A glutamate on a helix, flanked on nearby turns by leucines and lysines, is the most distinctive residue of this site on 50S ribosomal protein L7/L12 from Candidatus Karelsulcia muelleri. The binder is a nanobody, numbered sequentially along its chain. Nothing here is measured: the structures are models, and every effect on binding is a computed judgment of the modelled interface.

Target: MKIKKIAKELVSLTVLQINELSKILHEKYGIDDISLTTNTQNPQTSAHQKTKEKVQTKFDLILKTPGQSKLAVIKLIRSLTGHGLKDSKELVDKVPSIIKSNLNKAEAELLIKEFYKIGALAELK

Starting nanobody: EVQLVESGGGLVQAGESLRLSCAASGSVDDILLMGWYRQPPGKQREGVAAITRGDYIWYAESVKGRFAISKANAKNTVYLQMNSLRPEDTAVYYCKVIAGGGDYWGQGTQVTVSS

A model of the two together, with the target as the first chain:
Amino acid sequence: MKIKKIAKELVSLTVLQINELSKILHEKYGIDDISLTTNTQNPQTSAHQKTKEKVQTKFDLILKTPGQSKLAVIKLIRSLTGHGLKDSKELVDKVPSIIKSNLNKAEAELLIKEFYKIGALAELK
Amino acid sequence: EVQLVESGGGLVQAGESLRLSCAASGSVDDILLMGWYRQPPGKQREGVAAITRGDYIWYAESVKGRFAISKANAKNTVYLQMNSLRPEDTAVYYCKVIAGGGDYWGQGTQVTVSS
Repeated sequence: MKIKKIAKELVSLTVLQINELSKILHEKYGIDDISLTTNTQNPQTSAHQKTKEKVQTKFDLILKTPGQSKLAVIKLIRSLTGHGLKDSKELVDKVPSIIKSNLNKAEAELLIKEFYKIGALAELK
Repeated sequence: EVQLVESGGGLVQAGESLRLSCAASGSVDDILLMGWYRQPPGKQREGVAAITRGDYIWYAESVKGRFAISKANAKNTVYLQMNSLRPEDTAVYYCKVIAGGGDYWGQGTQVTVSS
């Protein structure tokens, strides 16, 4: 079979068929880079981020309870936020409180473990 | 303010290893999390691995078992040992640090894995 025949068949594919071919190549052969970039331009993404991105990529770290070691929790909050002692103490006293915003999921989950280590309960939202 | 310098990138063949280093300088006393991110050609930046001050570690599924993150607290340095490299690991690798009041990023180091 001549390569020119294969090329003619490839250019006859619809966009849907090209997407299916790309998936098969990726799944069966590990080929990732069929760069048939659709022209979804970046300048218009800001208006659509809420609708297109139902998958949350940014999280808030929420302190639910400081536990028994409030001073250790205050110190950890100061390291994370750069807040002064008074502001950090207020976050510990006014639970549930937002400690840090705009974290990705992996970062938030690791920080939750740091709070848990000192007896505090935090969660991401 | 924290400055980050990555090193250790380069061109290697599939199956080989590289070790990336990221040294933090400046106001480093409150480093809470250090991590590695990568941006493959034509793709969005993605997380690779992270380690906290308390030694909690996260890896992306695509690198589990092949990459190892570690740190040297005395040097404020984080390392990424990358074993069994594949062409799909080709990317610019970025160091990230979360420290008192800020997120800090390095300038990136290129890693290229040829077949």

That glutamate is the target's E114, and the nanobody's CDR2 lies against it. CDR1 covers the target's L76, L80, L110 and L111, while CDR3 forms salt bridges to its E107 and K100. Every swap is in the nanobody, and each variant is compared with the running best, initially the starting sequence.

What happens with L32R and L33V in CDR1? Predicted affinity decreases. R32 gains a salt bridge to the target's E114 and a hydrogen bond to its S79, but gives up L111. The shorter V33 touches L111 instead of the target's E107 and L110. The new polar bonds may not repay the cost of putting a charge among leucines, though either swap could be responsible.

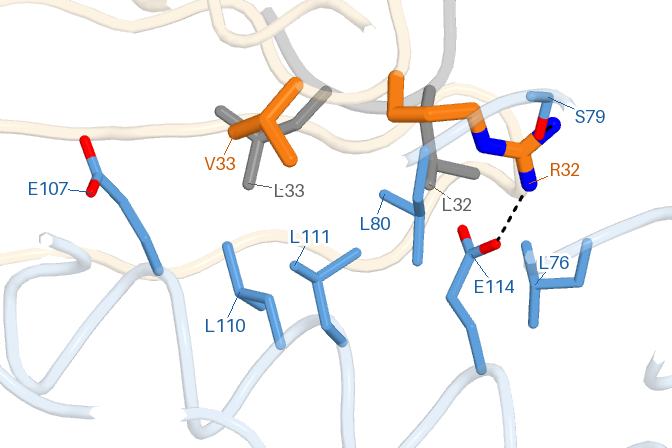
L32R and L33V near the target's L76, S79, L80, L111 and E114, with old side chains gray, new ones orange and target residues blue. Dashes in these pictures mark polar contacts in a single prediction; only those that persist from model to model count as bonds in the text.

How about W58L in CDR2 with K96Y in CDR3? This variant is expected to be a much weaker binder, and the model cannot place it reliably. W58 had covered the target's A106 and L110, and K96 had paired with its E107. Losing a broad ring and a complementary charge together is a plausible cause.

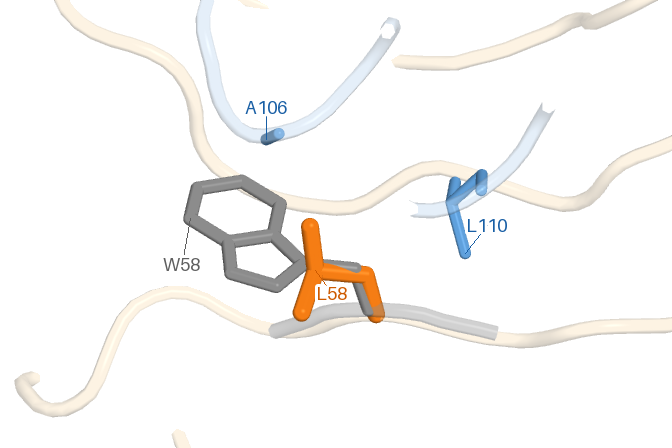
W58L beside the target's A106 and L110, with the variant laid onto the earlier pose.

What do R53S in CDR2 and D103Q in CDR3 do? They are predicted to diminish binding. Position 53 makes only glancing contact before and after. The clearer change is at 103, where a salt bridge to the target's K100 gives way to a hydrogen bond with the backbone of its N102. A neutral amide may be a poor substitute for the charge.

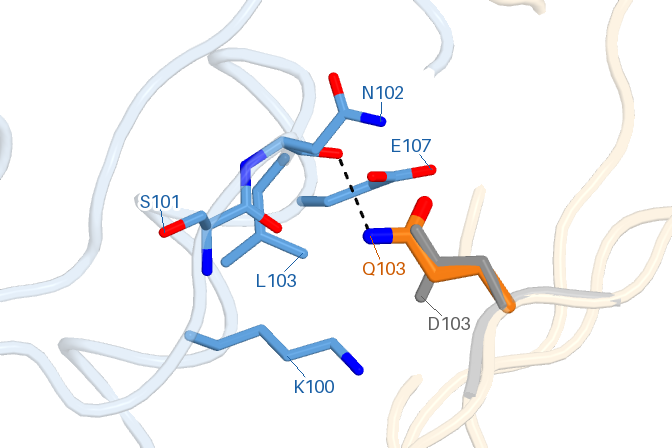
D103Q near the target's K100 and N102, with the old binder laid onto the new pose.

Next, what of L33M with Y56H in CDR2? The result is expected to be a weaker binder. M33 adds the target's L111 to its contacts. H56 stays against the target's K113, E114 and K117 and hydrogen-bonds to E114, while the nanobody's G54 backbone bonds to K117. These gains do not explain the decline.

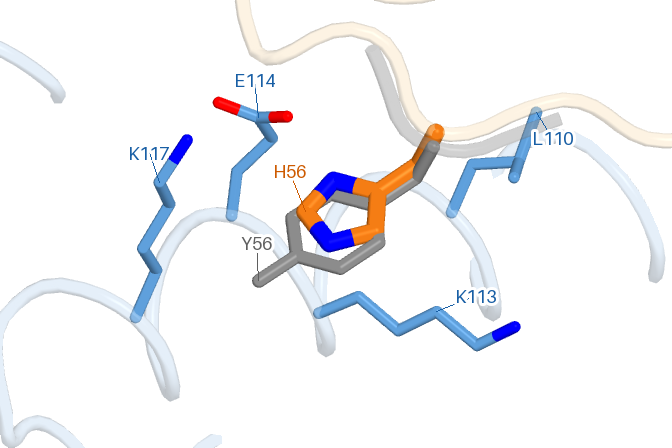
Y56H with the target's L110, K113, E114 and K117.

How does Y56R fare alongside G101D in CDR3? Predicted affinity decreases sharply. R56 forms a salt bridge with the target's E114 but leaves K117, and the nanobody's G54 loses its backbone bond to E114. D101 lacks even the glycine's faint contact with the target's T81 and G82. Arginine may sit badly between two lysines, even with a glutamate to pair with.

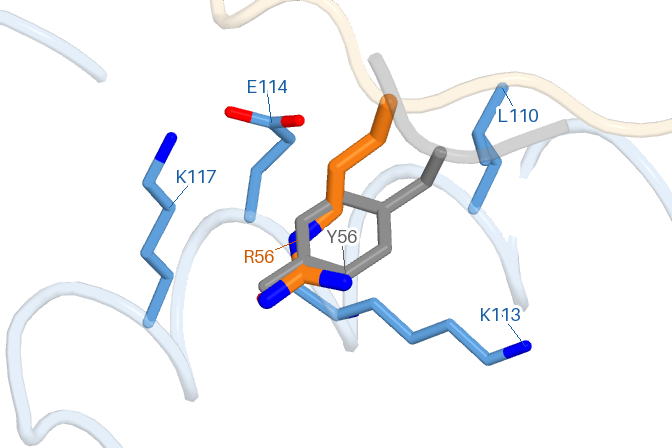
Y56R with the target's L110, K113, E114 and K117.

And Y56L with G101L? This pair is predicted to diminish binding. L56 keeps the tyrosine's partners, the target's K113, E114 and K117, and the nanobody's G54 gains a backbone bond to K117. L101 finds no lasting contact. A flat ring may cover those long side chains better than leucine does, or position 101 may need glycine's flexibility.

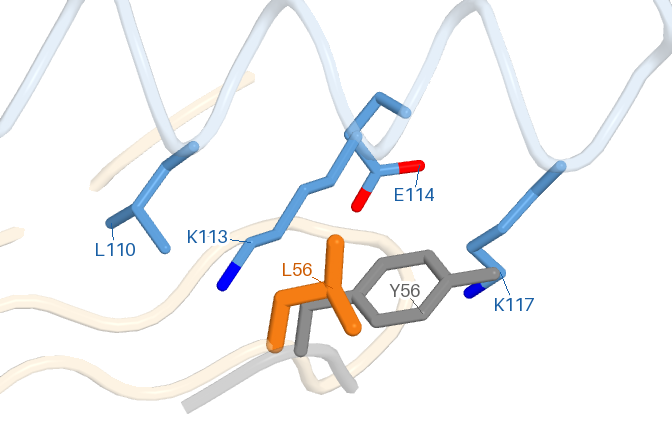
Y56L with the target's L110, K113, E114 and K117.

What follows from Y56M and its neighbor I57H? Predicted affinity decreases. M56 still lies along the target's K113 and K117 but loses E114, while position 57 only grazes the target's L110 either way. With glycine 101 intact this time, the result hints that the ring at 56 matters.

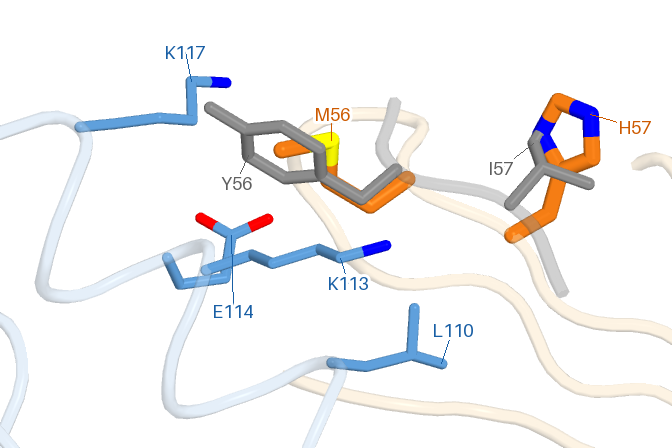
Y56M and I57H near the target's L110, K113, E114 and K117.

What is the effect of L33G with D103N? The prediction is a far weaker binder, with no dependable placement on the target. Glycine removes the side chain that rested on the target's E107 and L110, and asparagine removes the charge that paired with its K100. Either loss could matter.

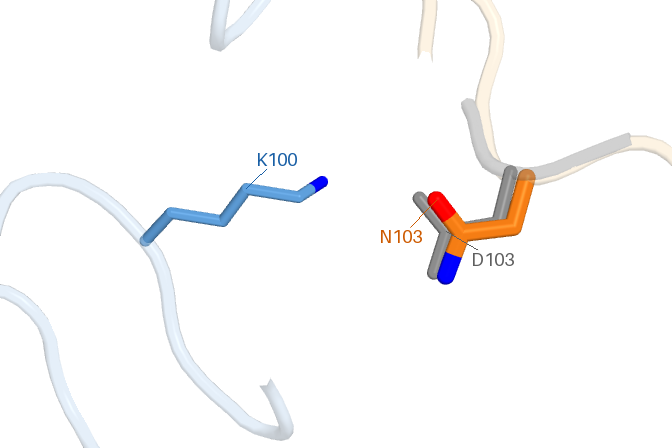
D103N near the target's K100, with the variant laid onto the earlier pose.

What about D30H in CDR1 with R53K? Predicted affinity is essentially unchanged, so the starting design remains the running best. H30 rests on the target's S79 as the aspartate did, and K53 only brushes its E114. A new backbone hydrogen bond between the nanobody's G101 and the target's L80 brings no evident benefit.

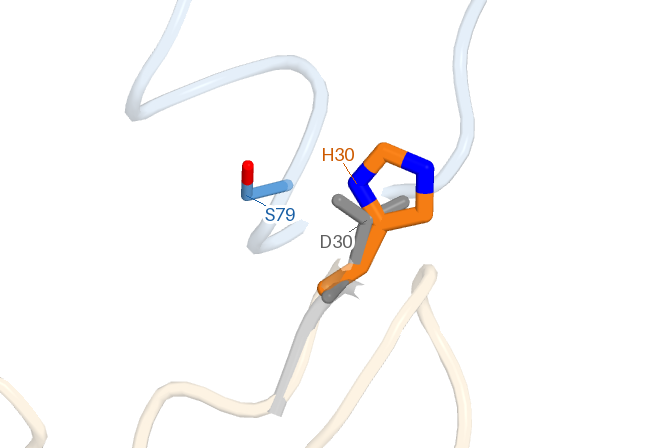
D30H beside the target's S79.

How do D30Y and G54S play out? Predicted binding holds about level, and neither is kept. Y30 lies against the target's S79. S54 retains the backbone bond to the target's E114, adds hydrogen bonds to E114 and K117, and leans on K117. Exposed hydrogen bonds compete with water, which may limit their worth.

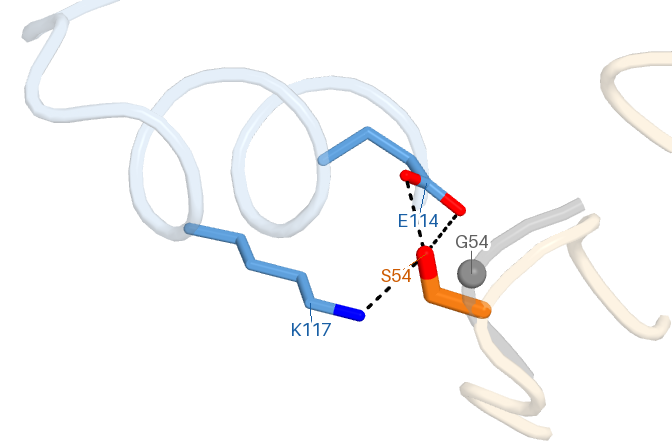
G54S with the target's E114 and K117.

What comes of D30Q with A50L in CDR2? The pair is predicted to boost binding, and this variant becomes the running best. A50 scarcely reached the target's L110, whereas L50 settles against A106, E107 and L110. Q30 only skims the target's R78, S79 and G82. Leucine filling a gap on the helix face is the likelier explanation, although the swaps are not tested separately.

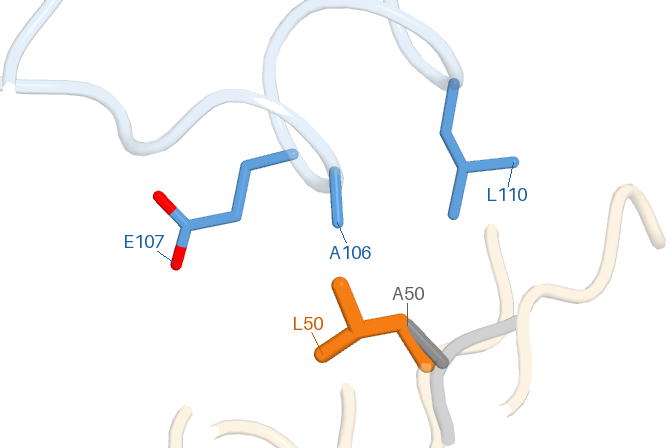
A50L with the target's A106, E107 and L110.

On that background, what do Y56F and the CDR3 swap I98M do? Predicted affinity increases, and both are carried forward. F56 keeps the ring against the target's K113, E114 and K117, so the hydroxyl looks dispensable. M98 extends beyond the isoleucine's partners, the target's K100 and E107, to reach L103 and L111. That added hydrophobic contact may help, even as the nanobody's L33 slips off L110.

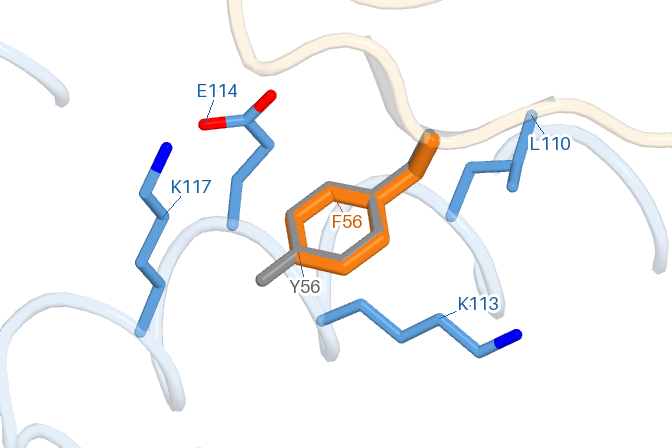
Y56F with the target's L110, K113, E114 and K117, the old binder laid onto the new pose.

What if L32I is combined with the reversal M98I? Predicted affinity stays about the same, and the running best stands. I32 keeps the target's L76, L80 and L111 but drops a contact that L32 has picked up with E114. I98 retreats to the target's K100 alone. Methionine's reach is therefore not clearly essential, unless I32 offsets its loss.

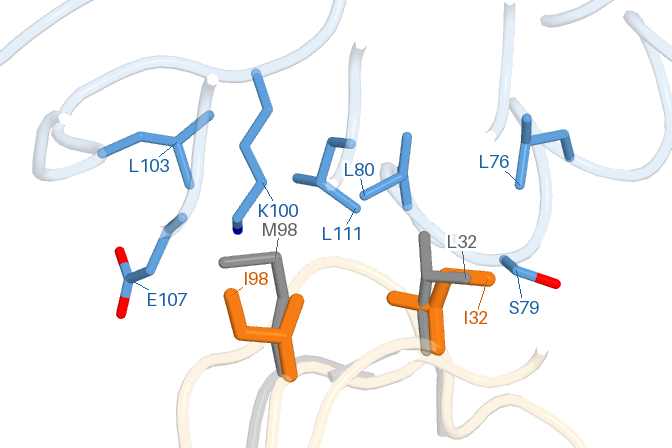
L32I and M98I near the target's L76, L80, K100, L103, E107 and L111.

How does L32I do with L50E? Predicted affinity decreases steeply, and the model settles on no trustworthy arrangement. Since I32 was tolerated in the previous variant, suspicion falls on E50. It would put a negative charge where leucine met the target's A106, L110 and the equally negative E107.

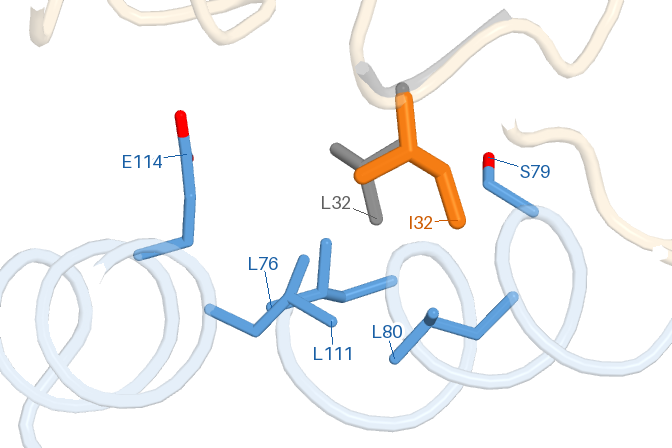
L32I near the target's L76, L80, L111 and E114, with the variant laid onto the earlier pose.

What happens when T52Y in CDR2 joins G101Y? This is expected to be a much weaker binder, and its position on the target is uncertain. The compact T52 had fitted against the target's L110 and hydrogen-bonded to E114. In the running best, G101 bonds backbone to backbone with the target's L80. A bulky ring could crowd either spot.

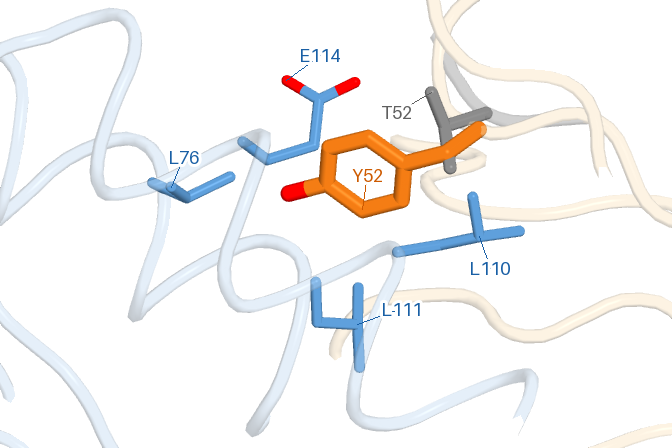
T52Y near the target's L76, L110, L111 and E114, with the variant laid onto the earlier pose.

And G101Y with A99N, also in CDR3? These swaps are predicted to diminish binding greatly. Y101 loses the backbone bond to the target's L80 and merely grazes G82. A99 lightly touched the target's S79, and N99 adds only faint contact with its L80 and K100. The loop probably needs to stay slim to approach this helix end.

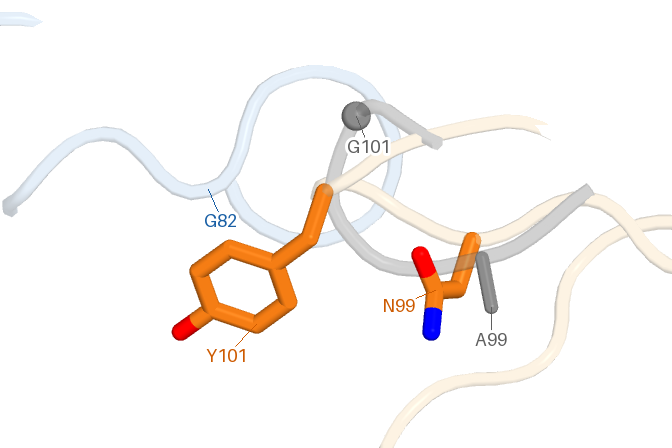
G101Y and A99N near the target's G82, with the old binder laid onto the new pose.

What does pairing L32I with G54S do? This variant is expected to be a stronger binder and takes over as the running best. I32 holds the leucine's contacts with the target's L76, L80, L111 and E114. S54 keeps the backbone bond to E114, adds a side-chain bond to it and rests against K117. The nanobody's R53 backbone now bonds to E114 too. A fuller network around that glutamate may be the reason, but each swap has also appeared in a neutral variant, so the benefit may depend on context.

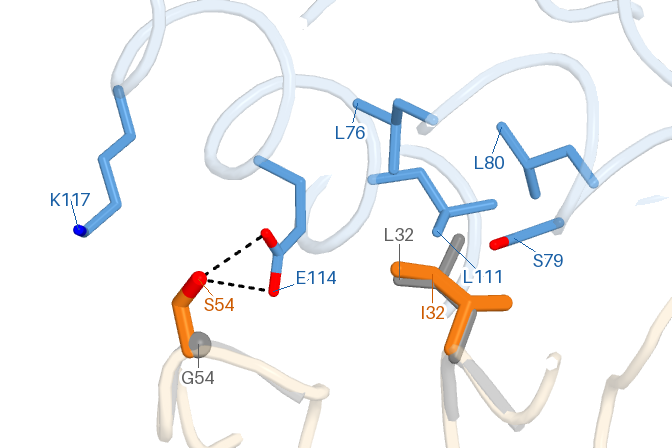
L32I and G54S with the target's L76, L80, L111, E114 and K117.

What about I57P with G100R in CDR3? Predicted affinity decreases. P57, like the isoleucine, hardly meets the target's L110, and R100 preserves the backbone bond to its S79. The shifts come elsewhere: the nanobody's Q30 and I32 gain contact with S79 and its L33 regains L110, but I32 leaves L111 and E114, and R53 loses a hydrogen bond to S79. Proline or the loss of glycine may alter how the loops sit.

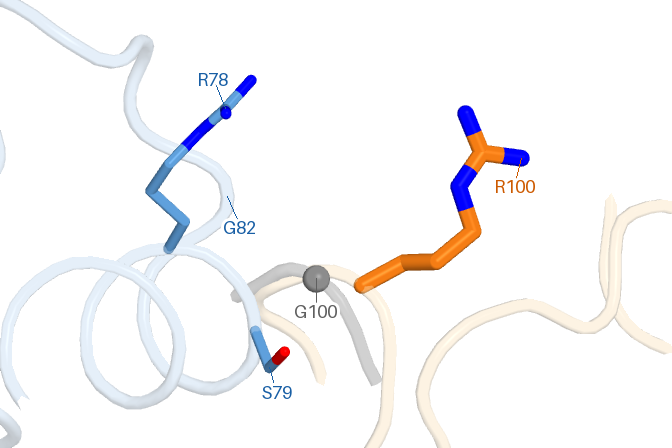
G100R near the target's R78, S79 and G82.

How do S54Y and G101R turn out? They are predicted to diminish binding. Y54 spreads over the target's E114, K117 and I118 and keeps the backbone bond to E114, but loses serine's side-chain bond. R101 forfeits the glycine's backbone bonds to the target's S79 and L80, and the nanobody's R53 also lets go of S79. Extra surface, including L33's return to L110, apparently fails to make up for those bonds.

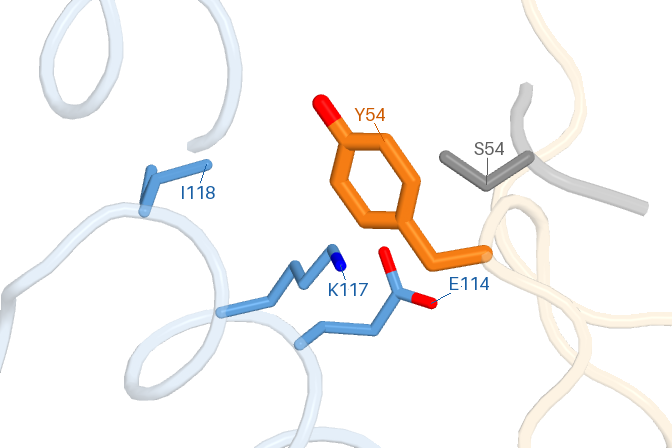
S54Y with the target's E114, K117 and I118.

The best design overall carries D30Q, L32I, A50L, G54S, Y56F and I98M. It is expected to be a far stronger binder than the start, and its interface is modelled with confidence.

Final nanobody: EVQLVESGGGLVQAGESLRLSCAASGSVDQIILMGWYRQPPGKQREGVALITRSDFIWYAESVKGRFAISKANAKNTVYLQMNSLRPEDTAVYYCKVMAGGGDYWGQGTQVTVSS

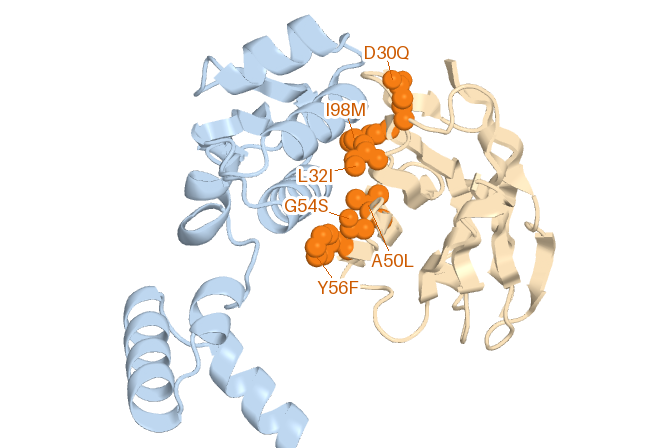
The final complex, with the target pale blue, the binder pale orange and side chains that differ from the start as orange spheres.

What does this target want? The predictions favor hydrophobic cover for its helices: isoleucine or leucine at nanobody position 32 against L76, L80 and L111, leucine at 33 and 50 near E107, and tryptophan at 58 over A106 and L110. Methionine at 98 reaches the target's L103, though its advantage is uncertain. At 56, they favor phenylalanine or tyrosine across the target's K113, E114 and K117.

Among polar contacts, the predictions favor small hydroxyl side chains at nanobody positions 52 and 54 for the target's E114. The nanobody's Y37 hydrogen-bonds to N104 and E107, its K96 pairs with E107, and its D103 pairs with the target's K100. Glycines at nanobody positions 100 and 101 let the backbone meet the target's S79 and L80, while position 30 appears permissive.

The predictions argue against charge at 32, 50 or 56, bulk at 52, shrinking 33 or 58, neutralizing 96 or 103, and replacing either of those glycines. Because all swaps came in pairs, these are inferences about individual positions, and an added hydrogen bond or salt bridge is no guarantee of higher predicted affinity.